The target was ACP phosphodiesterase from Xanthomonadaceae.

Target sequence: MNYLAHLHLAAPDPEAMLGALLGDFVFGLAALADYSAVERREILVHRRIDRYTDDHPVVTGARALFAPGLRRYAGIALDVYYDHLLARSWERHSHEPLDHFTARFYQHLLAQRARLPGRLQDLAPRIAAHDWLGSYRQRGNVDLAVTRIATRLSRNGERLVACLDDLRRHEKAIDAGFEAFFPQLQAYTVQARASLVEAGAGS

Starting binder sequence: MLTKEELLEEFADYPGGDYDPESAALEVAFMINLADEVRSEFSGLLSENGVSIDELLSIFFDDDEASEDERYERFLELIDRAAR

The two are predicted to dock like this:
Amino acid sequence: MNYLAHLHLAAPDPEAMLGALLGDFVFGLAALADYSAVERREILVHRRIDRYTDDHPVVTGARALFAPGLRRYAGIALDVYYDHLLARSWERHSHEPLDHFTARFYQHLLAQRARLPGRLQDLAPRIAAHDWLGSYRQRGNVDLAVTRIATRLSRNGERLVACLDDLRRHEKAIDAGFEAFFPQLQAYTVQARASLVEAGAGS
Amino acid sequence: MLTKEELLEEFADYPGGDYDPESAALEVAFMINLADEVRSEFSGLLSENGVSIDELLSIFFDDDEASEDERYERFLELIDRAAR
């Protein structure tokens, strides 16, 4: 899953939501010591969400719609597209308007900026100023985000860009899959978080 | 210098410790491919222990015809050659 989905699954606590974002920026068990218990838990929940997503039959089926040489990169394109689907139908998933949700998170993100990992510390003002999370409501911003990610790959960025054609070709099937998948991910996330809270309480 | 087992533990632990060994190796390879911070930090660890980053990325990203099992076998061989 990408940024917006991870924030949604950790809401409403802004500390938990920041932990969910940190899962893409904080790596290794030693680095977890720098974060609060809530943030550490949500970093680990983030990684369980990503594993559950990558292994889910709906998601593996969606990757199989892509050309064989592109399937390894399709997960990245799908994660961005799933944030678009979540943003597009946001009112079905939250009582809080998307613009209130994102603004509230950006306030917390910027308040914590000085202690964020270096790349996220540099990104945080841009994330807030450009409303990166809310921008996924626009379908065209999927293509822009995937292309931007592709420039960061050291290997085969052109294959990630090529995923955009297969994504567009199969949108109807992928949309239907997301409708079935996302409630299952929400239920899994509740269970995964509860398991980590119990393990943390025992340490 | 880390042993083979210690190097494999670093791969398993780096993405959060919930991955099986094959999934962890792939996830770390994606993290290195995508993120400059991970390339700096984890690449330093790997290089100090004789693990070629270019070979690691080639195993996971440069041979479209390899199966996931073949990629993981090559990954284990890479780690074994590096370990002392």

All structures and effects described here came from computational prediction, and none was measured.

## Variant 1: F60Q

Carrying F60Q, the binder was predicted to interact with the target more weakly than the parent sequence, here the starting design. Phe60, in the binder's fourth helix, had hydrogen bonded through its backbone to target Arg72. Glutamine kept that bond and added another. Contacts shifted elsewhere too, and the binder's Phe61 and Asp64 let go of target Asn156 and Arg159. The aromatic ring may have helped seat this helix in a way a flexible amide could not.

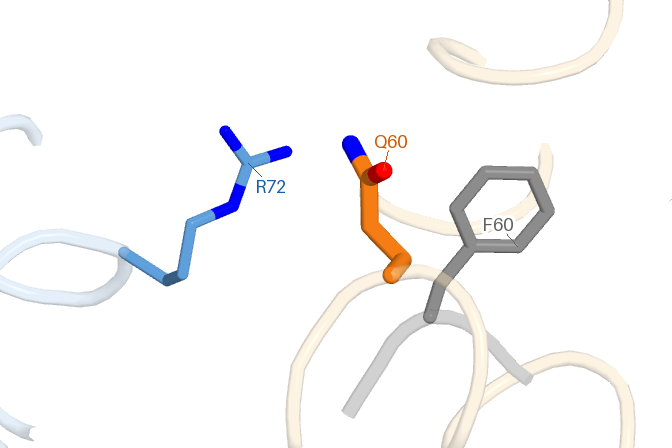
F60Q beside target Arg72, with the old side chain in gray, the new one in orange and the target in blue. Only one of the repeated predictions is pictured each time, with dashes for its possible hydrogen bonds; some don't hold up in repeat predictions, and the text doesn't count them.

## Variant 2: E37R

The predicted binding outcome for E37R, compared with the parent sequence, was a loss. Glu37, in the binder's third helix, had only grazed target Arg119, whereas arginine formed a salt bridge with target Asp122. Bringing a positive charge near Arg119 may have cost more than the new pair returned.

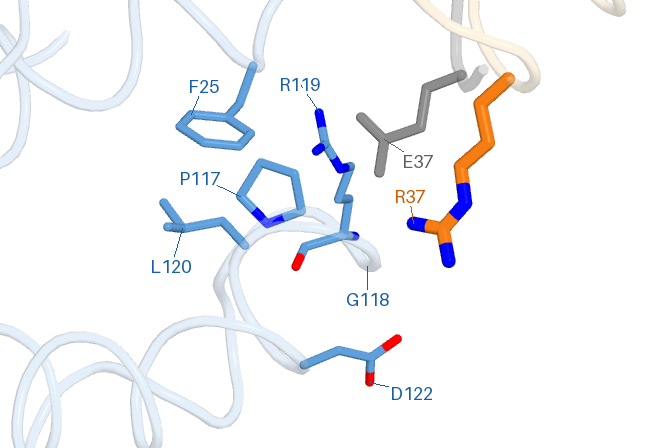
E37R with target Arg119, Asp122 and their neighbours.

## Variant 3: G16R, L26V, F60L

The binder was changed by G16R, L26V and F60L, and predicted binding was severely impaired. No reliable pose emerged, leaving no new contacts to inspect. The binder's loop residue Gly16 had sat at the edge of target Leu29, Leu44 and Arg47, while its Leu26 and Phe60 lay by target Arg72. A bulky cation may fit poorly beside Arg47, but the two other mutations could equally have been responsible.

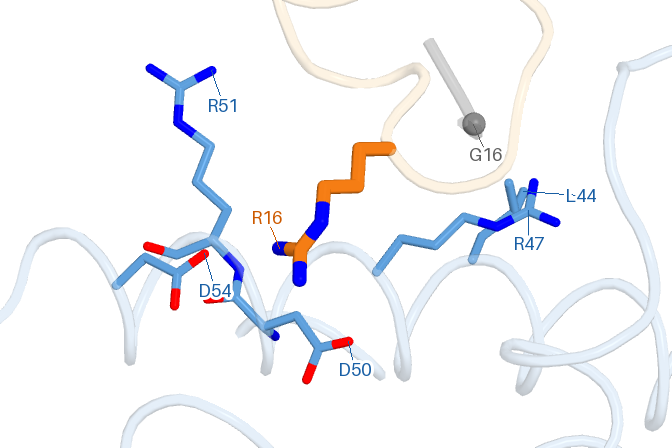
G16R laid onto the parent's pose, near target Leu44, Arg47, Asp50, Arg51 and Asp54.

## Variant 4: F30V, L57V, F61Y

With F30V, L57V and F61Y, the modelled interaction was far weaker than that of the parent sequence. The model could not place this binder with confidence. The binder's Phe30 had packed against target Arg72 and Ile76, Leu57 against Arg155, and Phe61 against Arg72 and Tyr73. Valines, which are shorter and less favourable in helices, probably left this patch underfilled, though their effect could not be separated from that of the tyrosine.

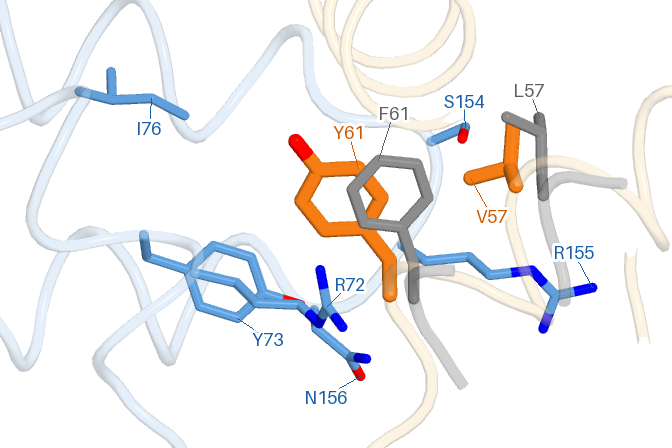
F61Y and L57V with target Arg72, Tyr73, Ile76 and Ser154 to Asn156.

## Variant 5: D13R, Y14F, E37V

Set against the parent sequence, D13R, Y14F and E37V gave a loss in predicted binding. At the end of the binder's first helix, Arg13 still rested on target Leu29, and Phe14 preserved the packing on target Phe27 and the backbone bond to Gly28. Val37 lost the faint contact with target Arg119. These small differences did not explain the result, although removing two acids and adding a base plausibly suited this arginine-rich site poorly.

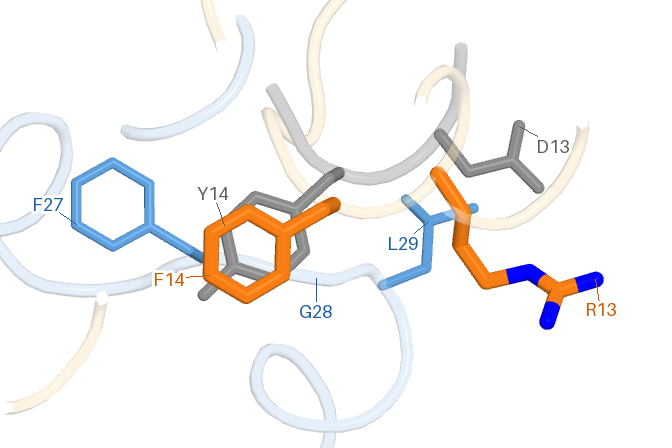
Y14F and D13R with target Phe27, Gly28 and Leu29.

## Variant 6: F60Y

The binder was changed by F60Y, and what followed was a large enhancement of predicted binding. Tyr60 made the same backbone hydrogen bond to target Arg72 as phenylalanine had. Nearby, the binder's Phe30 gained packing on target Tyr73 and its Phe61 on Arg155, while its Met31 and Asp62 lost packing on target Phe27 and Arg155, respectively.

No target partner appeared for the hydroxyl, so the contacts left the size of the gain unexplained. Given the glutamine result, polarity seemed useful here only with the ring retained. This variant became the parent sequence.

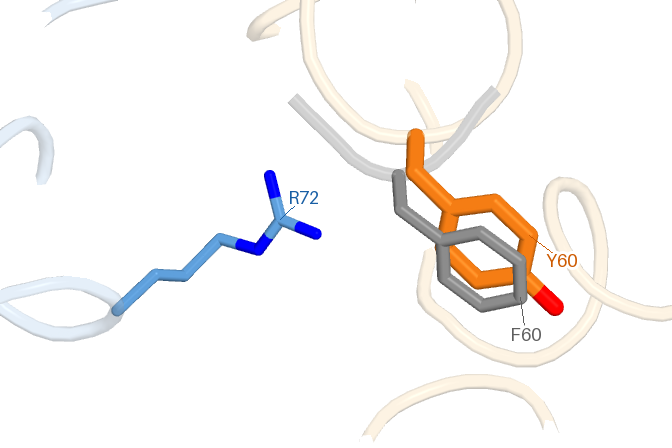
F60Y beside target Arg72.

## Variant 7: Y14N, D20Y, V38F

Carrying Y14N, D20Y and V38F, the binder formed a much weaker predicted interaction than the parent sequence. The binder's Tyr14 had lain against target Phe27 and Gly28, but asparagine merely brushed Arg47. In the binder's loop, Tyr20 replaced a salt bridge to target Arg51 with simple packing, while Phe38 stayed on target Phe27 as valine had. Losing both an aromatic contact and a charge pair probably outweighed the packing gained elsewhere.

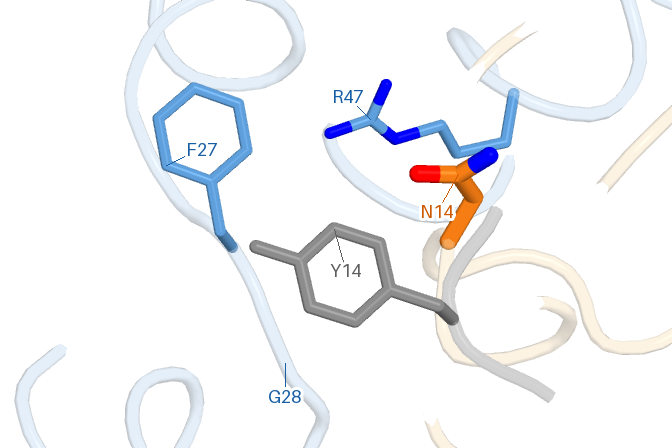
Y14N with target Phe27, Gly28 and Arg47.

## Variant 8: P15F, D62F

For P15F and D62F, the computed binding outcome relative to the parent sequence was a heavy loss. No dependable pose was found. The binder's Pro15 had made a backbone hydrogen bond to target Arg47, and its Asp62 a salt bridge with target Arg155. Phenylalanine supplies neither proline's backbone restraint nor aspartate's charge, so either mutation could have done the damage.

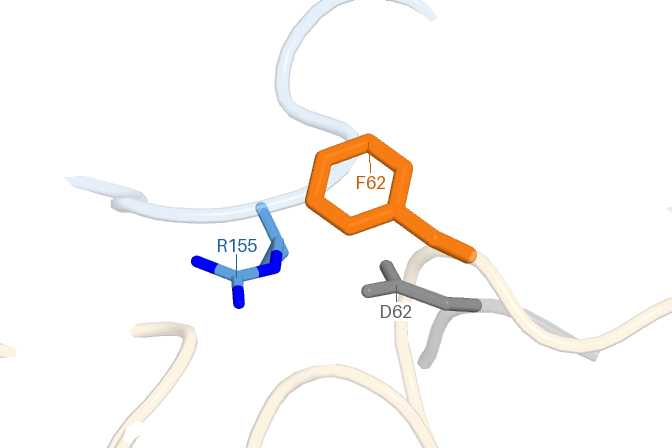
D62F laid onto the parent's pose, beside target Arg155.

## Variant 9: F30W, A35E

The mutations F30W and A35E enhanced predicted binding. In the binder's second helix, Trp30 kept the packing on target Arg72 and Tyr73 and also reached Ile76. In the following loop, Ala35 had scarcely met target Arg152, whereas Glu35 formed salt bridges with both Arg119 and Arg152 and packed on Phe27. The binder's Met31 also returned to target Phe27, though its Phe61 left Tyr73.

A broader ring and an acid between two arginines both made chemical sense, but neither was tested alone. Both were carried into the parent sequence.

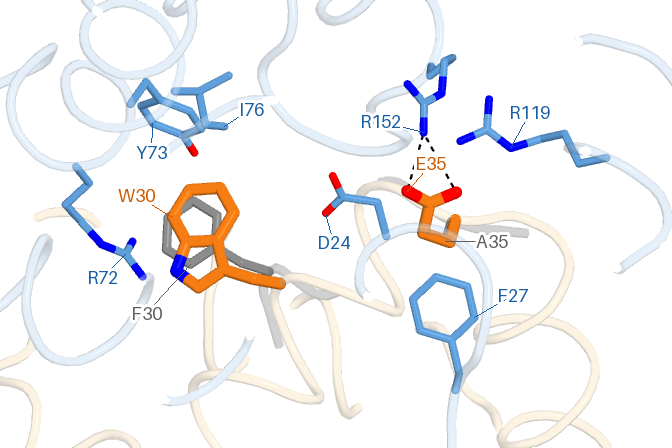
F30W and A35E with target Phe27, Arg72, Tyr73, Ile76, Arg119 and Arg152.

## Variant 10: N33S, R39A, R71E

With N33S, R39A and R71E, the binder was expected to hold the target less tightly than the parent sequence did. The binder's Asn33 had packed on target Leu153 and Arg155 and made a network of hydrogen bonds with Ser154 and Arg155. The shorter serine kept only backbone-mediated bonds to Ser154. Ala39 gave up another bond to that residue, and the binder's Glu35 lost target Phe27 and Arg119.

Glu71 did turn a like-charge approach to target Arg72 into a salt bridge. Any benefit was apparently outweighed by the loosened grip around target Ser154.

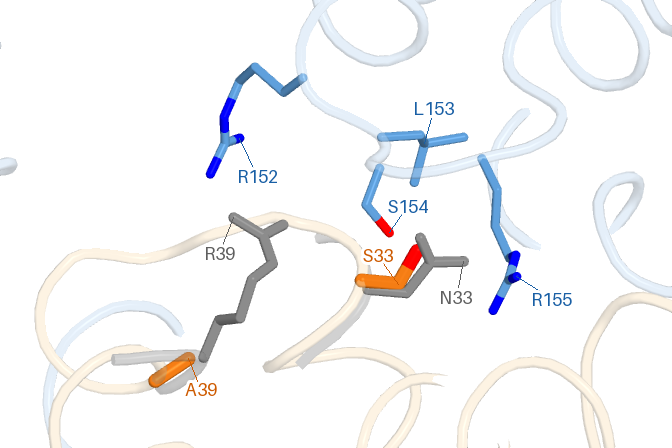
N33S and R39A with target Arg152, Leu153, Ser154 and Arg155.

## Variant 11: P15A

Measured against the parent sequence in the model, P15A was a loss for predicted binding. Alanine hardly reached target Arg47, and the backbone hydrogen bond from the binder's Pro15 disappeared. New bonds from the binder's Asp13 and Arg39 to the target backbone did not compensate. Since alanine has the same carbonyl, proline's contribution was probably to hold the loop in a shape that presented it.

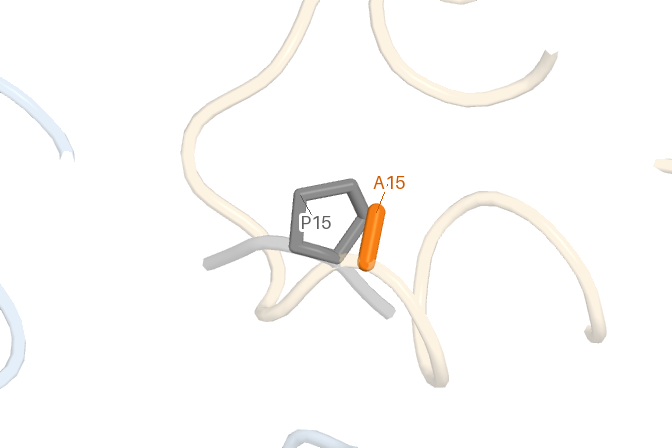
P15A, with no target residue close enough to be drawn.

## Variant 12: E35L, V38P, E68M

The binder was changed by E35L, V38P and E68M, and modelled binding fell sharply. Leu35 packed on target Arg152 and Ser154 but lost both salt bridges and the contact with Phe27. Met68, in the binder's fifth helix, lost the salt bridge to target Arg72. Pro38 still touched target Phe27, but proline may have distorted the binder's third helix. Lost charge pairing and backbone strain were both plausible causes.

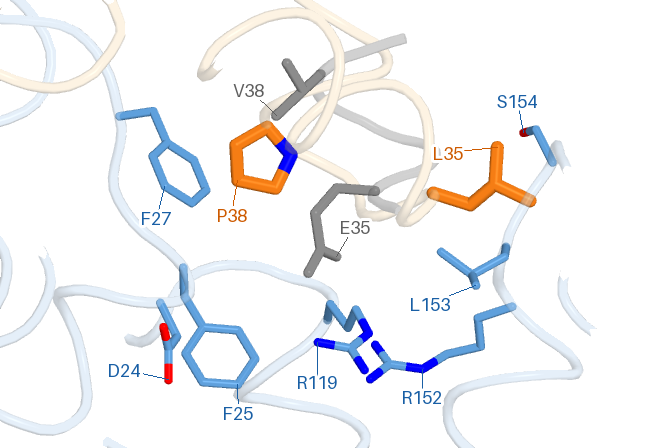
E35L and V38P with target Phe27, Arg119, Arg152, Ser154 and their neighbours.

## Variant 13: Y19F, E35L

Carrying Y19F and E35L, the binder had a far weaker predicted interaction than the parent sequence. Its position on the target became uncertain. The binder's Tyr19 had packed on target Arg51, and phenylalanine removed only its hydroxyl. Leu35, which again could not pair with target Arg119 and Arg152, was the likelier cause, though it was not isolated.

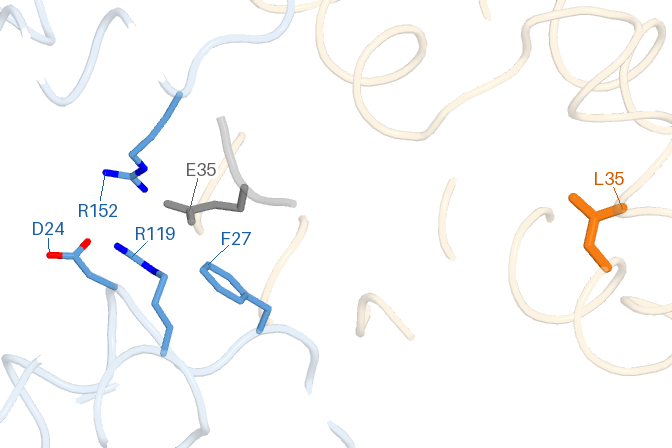
E35L laid onto the parent's pose, with target Asp24, Phe27, Arg119 and Arg152.

## Variant 14: Y19V, S23R, V51L

The predicted binding outcome for Y19V, S23R and V51L, relative to the parent sequence, was a gain. The binder's Val19 still packed on target Arg51, so that contact did not need a ring. Ser23, in the binder's second helix, had lacked a steady partner, but Arg23 formed a salt bridge with target Asp55. Binder position 51 made no lasting target contact before or after.

Target Arg51 also gained a salt bridge with the binder's Glu27 and a backbone bond from Pro15, while the binder's Asp18 and Tyr14 lost backbone bonds to target Arg51 and Gly28. The new charge pairs were a reasonable explanation, but no single mutation could be credited. All three entered the parent sequence.

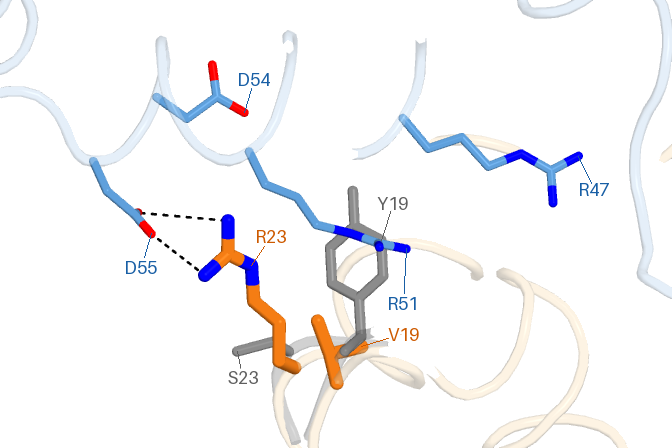
Y19V and S23R with target Arg47, Arg51, Asp54 and Asp55.

## Variant 15: E35I, L57K, R71K

After the mutations E35I, L57K and R71K, predicted binding was greatly impaired. The model settled on no trustworthy pose. Ile35 removed the acid that had engaged target Arg119 and Arg152. Lys57 put a positive charge where leucine had packed on target Arg155, and Lys71 retained one near target Arg72. The first two looked the more disruptive, although their effects could not be separated.

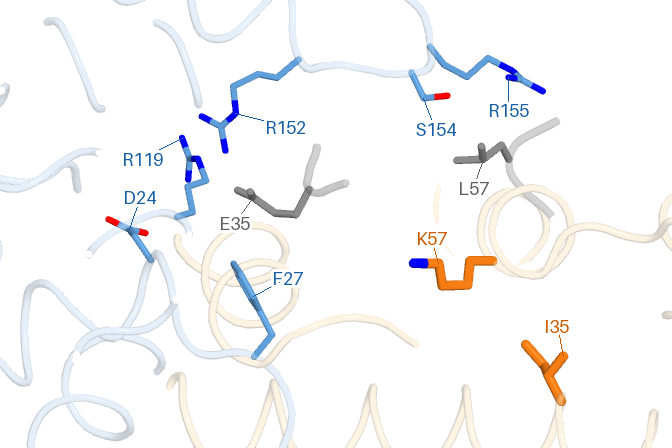
E35I and L57K laid onto the parent's pose, with target Phe27, Arg119, Arg152, Ser154 and Arg155.

## What the predictions favored

The best design was variant 14, carrying Y19V, S23R, F30W, A35E, V51L and F60Y. Its interface was modelled with confidence, and its predicted binding was far better than that of the starting design.

Final binder sequence: MLTKEELLEEFADYPGGDVDPERAALEVAWMINLEDEVRSEFSGLLSENGLSIDELLSIYFDDDEASEDERYERFLELIDRAAR

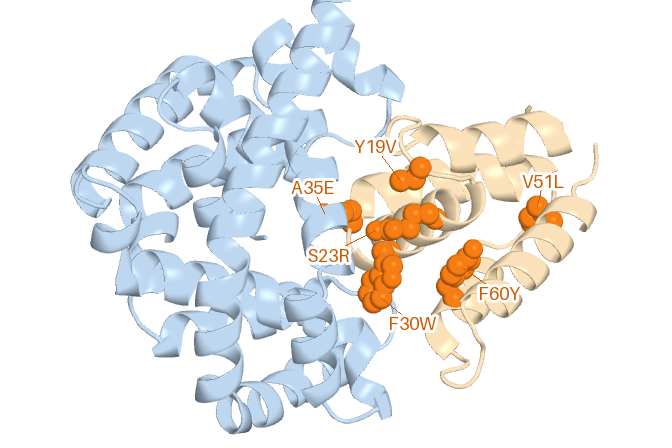
The final complex, with the target in pale blue, the binder in pale orange and side chains that differ from the start as orange spheres.

The predictions favored a binder that met this arginine-rich site with well-placed acids. The binder's Glu35 paired with target Arg119 and Arg152, Asp18 with Arg48 and Arg51, Glu27 with Arg51, Asp54 and Asp62 with Arg155, Asp64 with Arg159, and Glu68 with Arg72. An added base appeared in an improved design only at binder position 23, opposite target Asp55.

Between these charges, the favored design had a large aromatic at binder position 30 against target Arg72 and Tyr73. Its Tyr14, Met31 and Val38 covered target Phe27, while its Leu34, Leu57 and Phe61 packed against target Arg152, Leu153 and Arg155, and its Asn33 hydrogen bonded to the same stretch. Single mutations gave the firmest evidence, supporting tyrosine at binder position 60 and proline at 15.

The predictions argued against glutamine at binder position 60 and arginine at 37, even though each made a new bond. Less directly, since these changes came in combination, they argued against a hydrophobic replacement for the binder's Glu35, smaller side chains at positions 14, 30 and 33, and the removal of acids that paired with the target's arginines.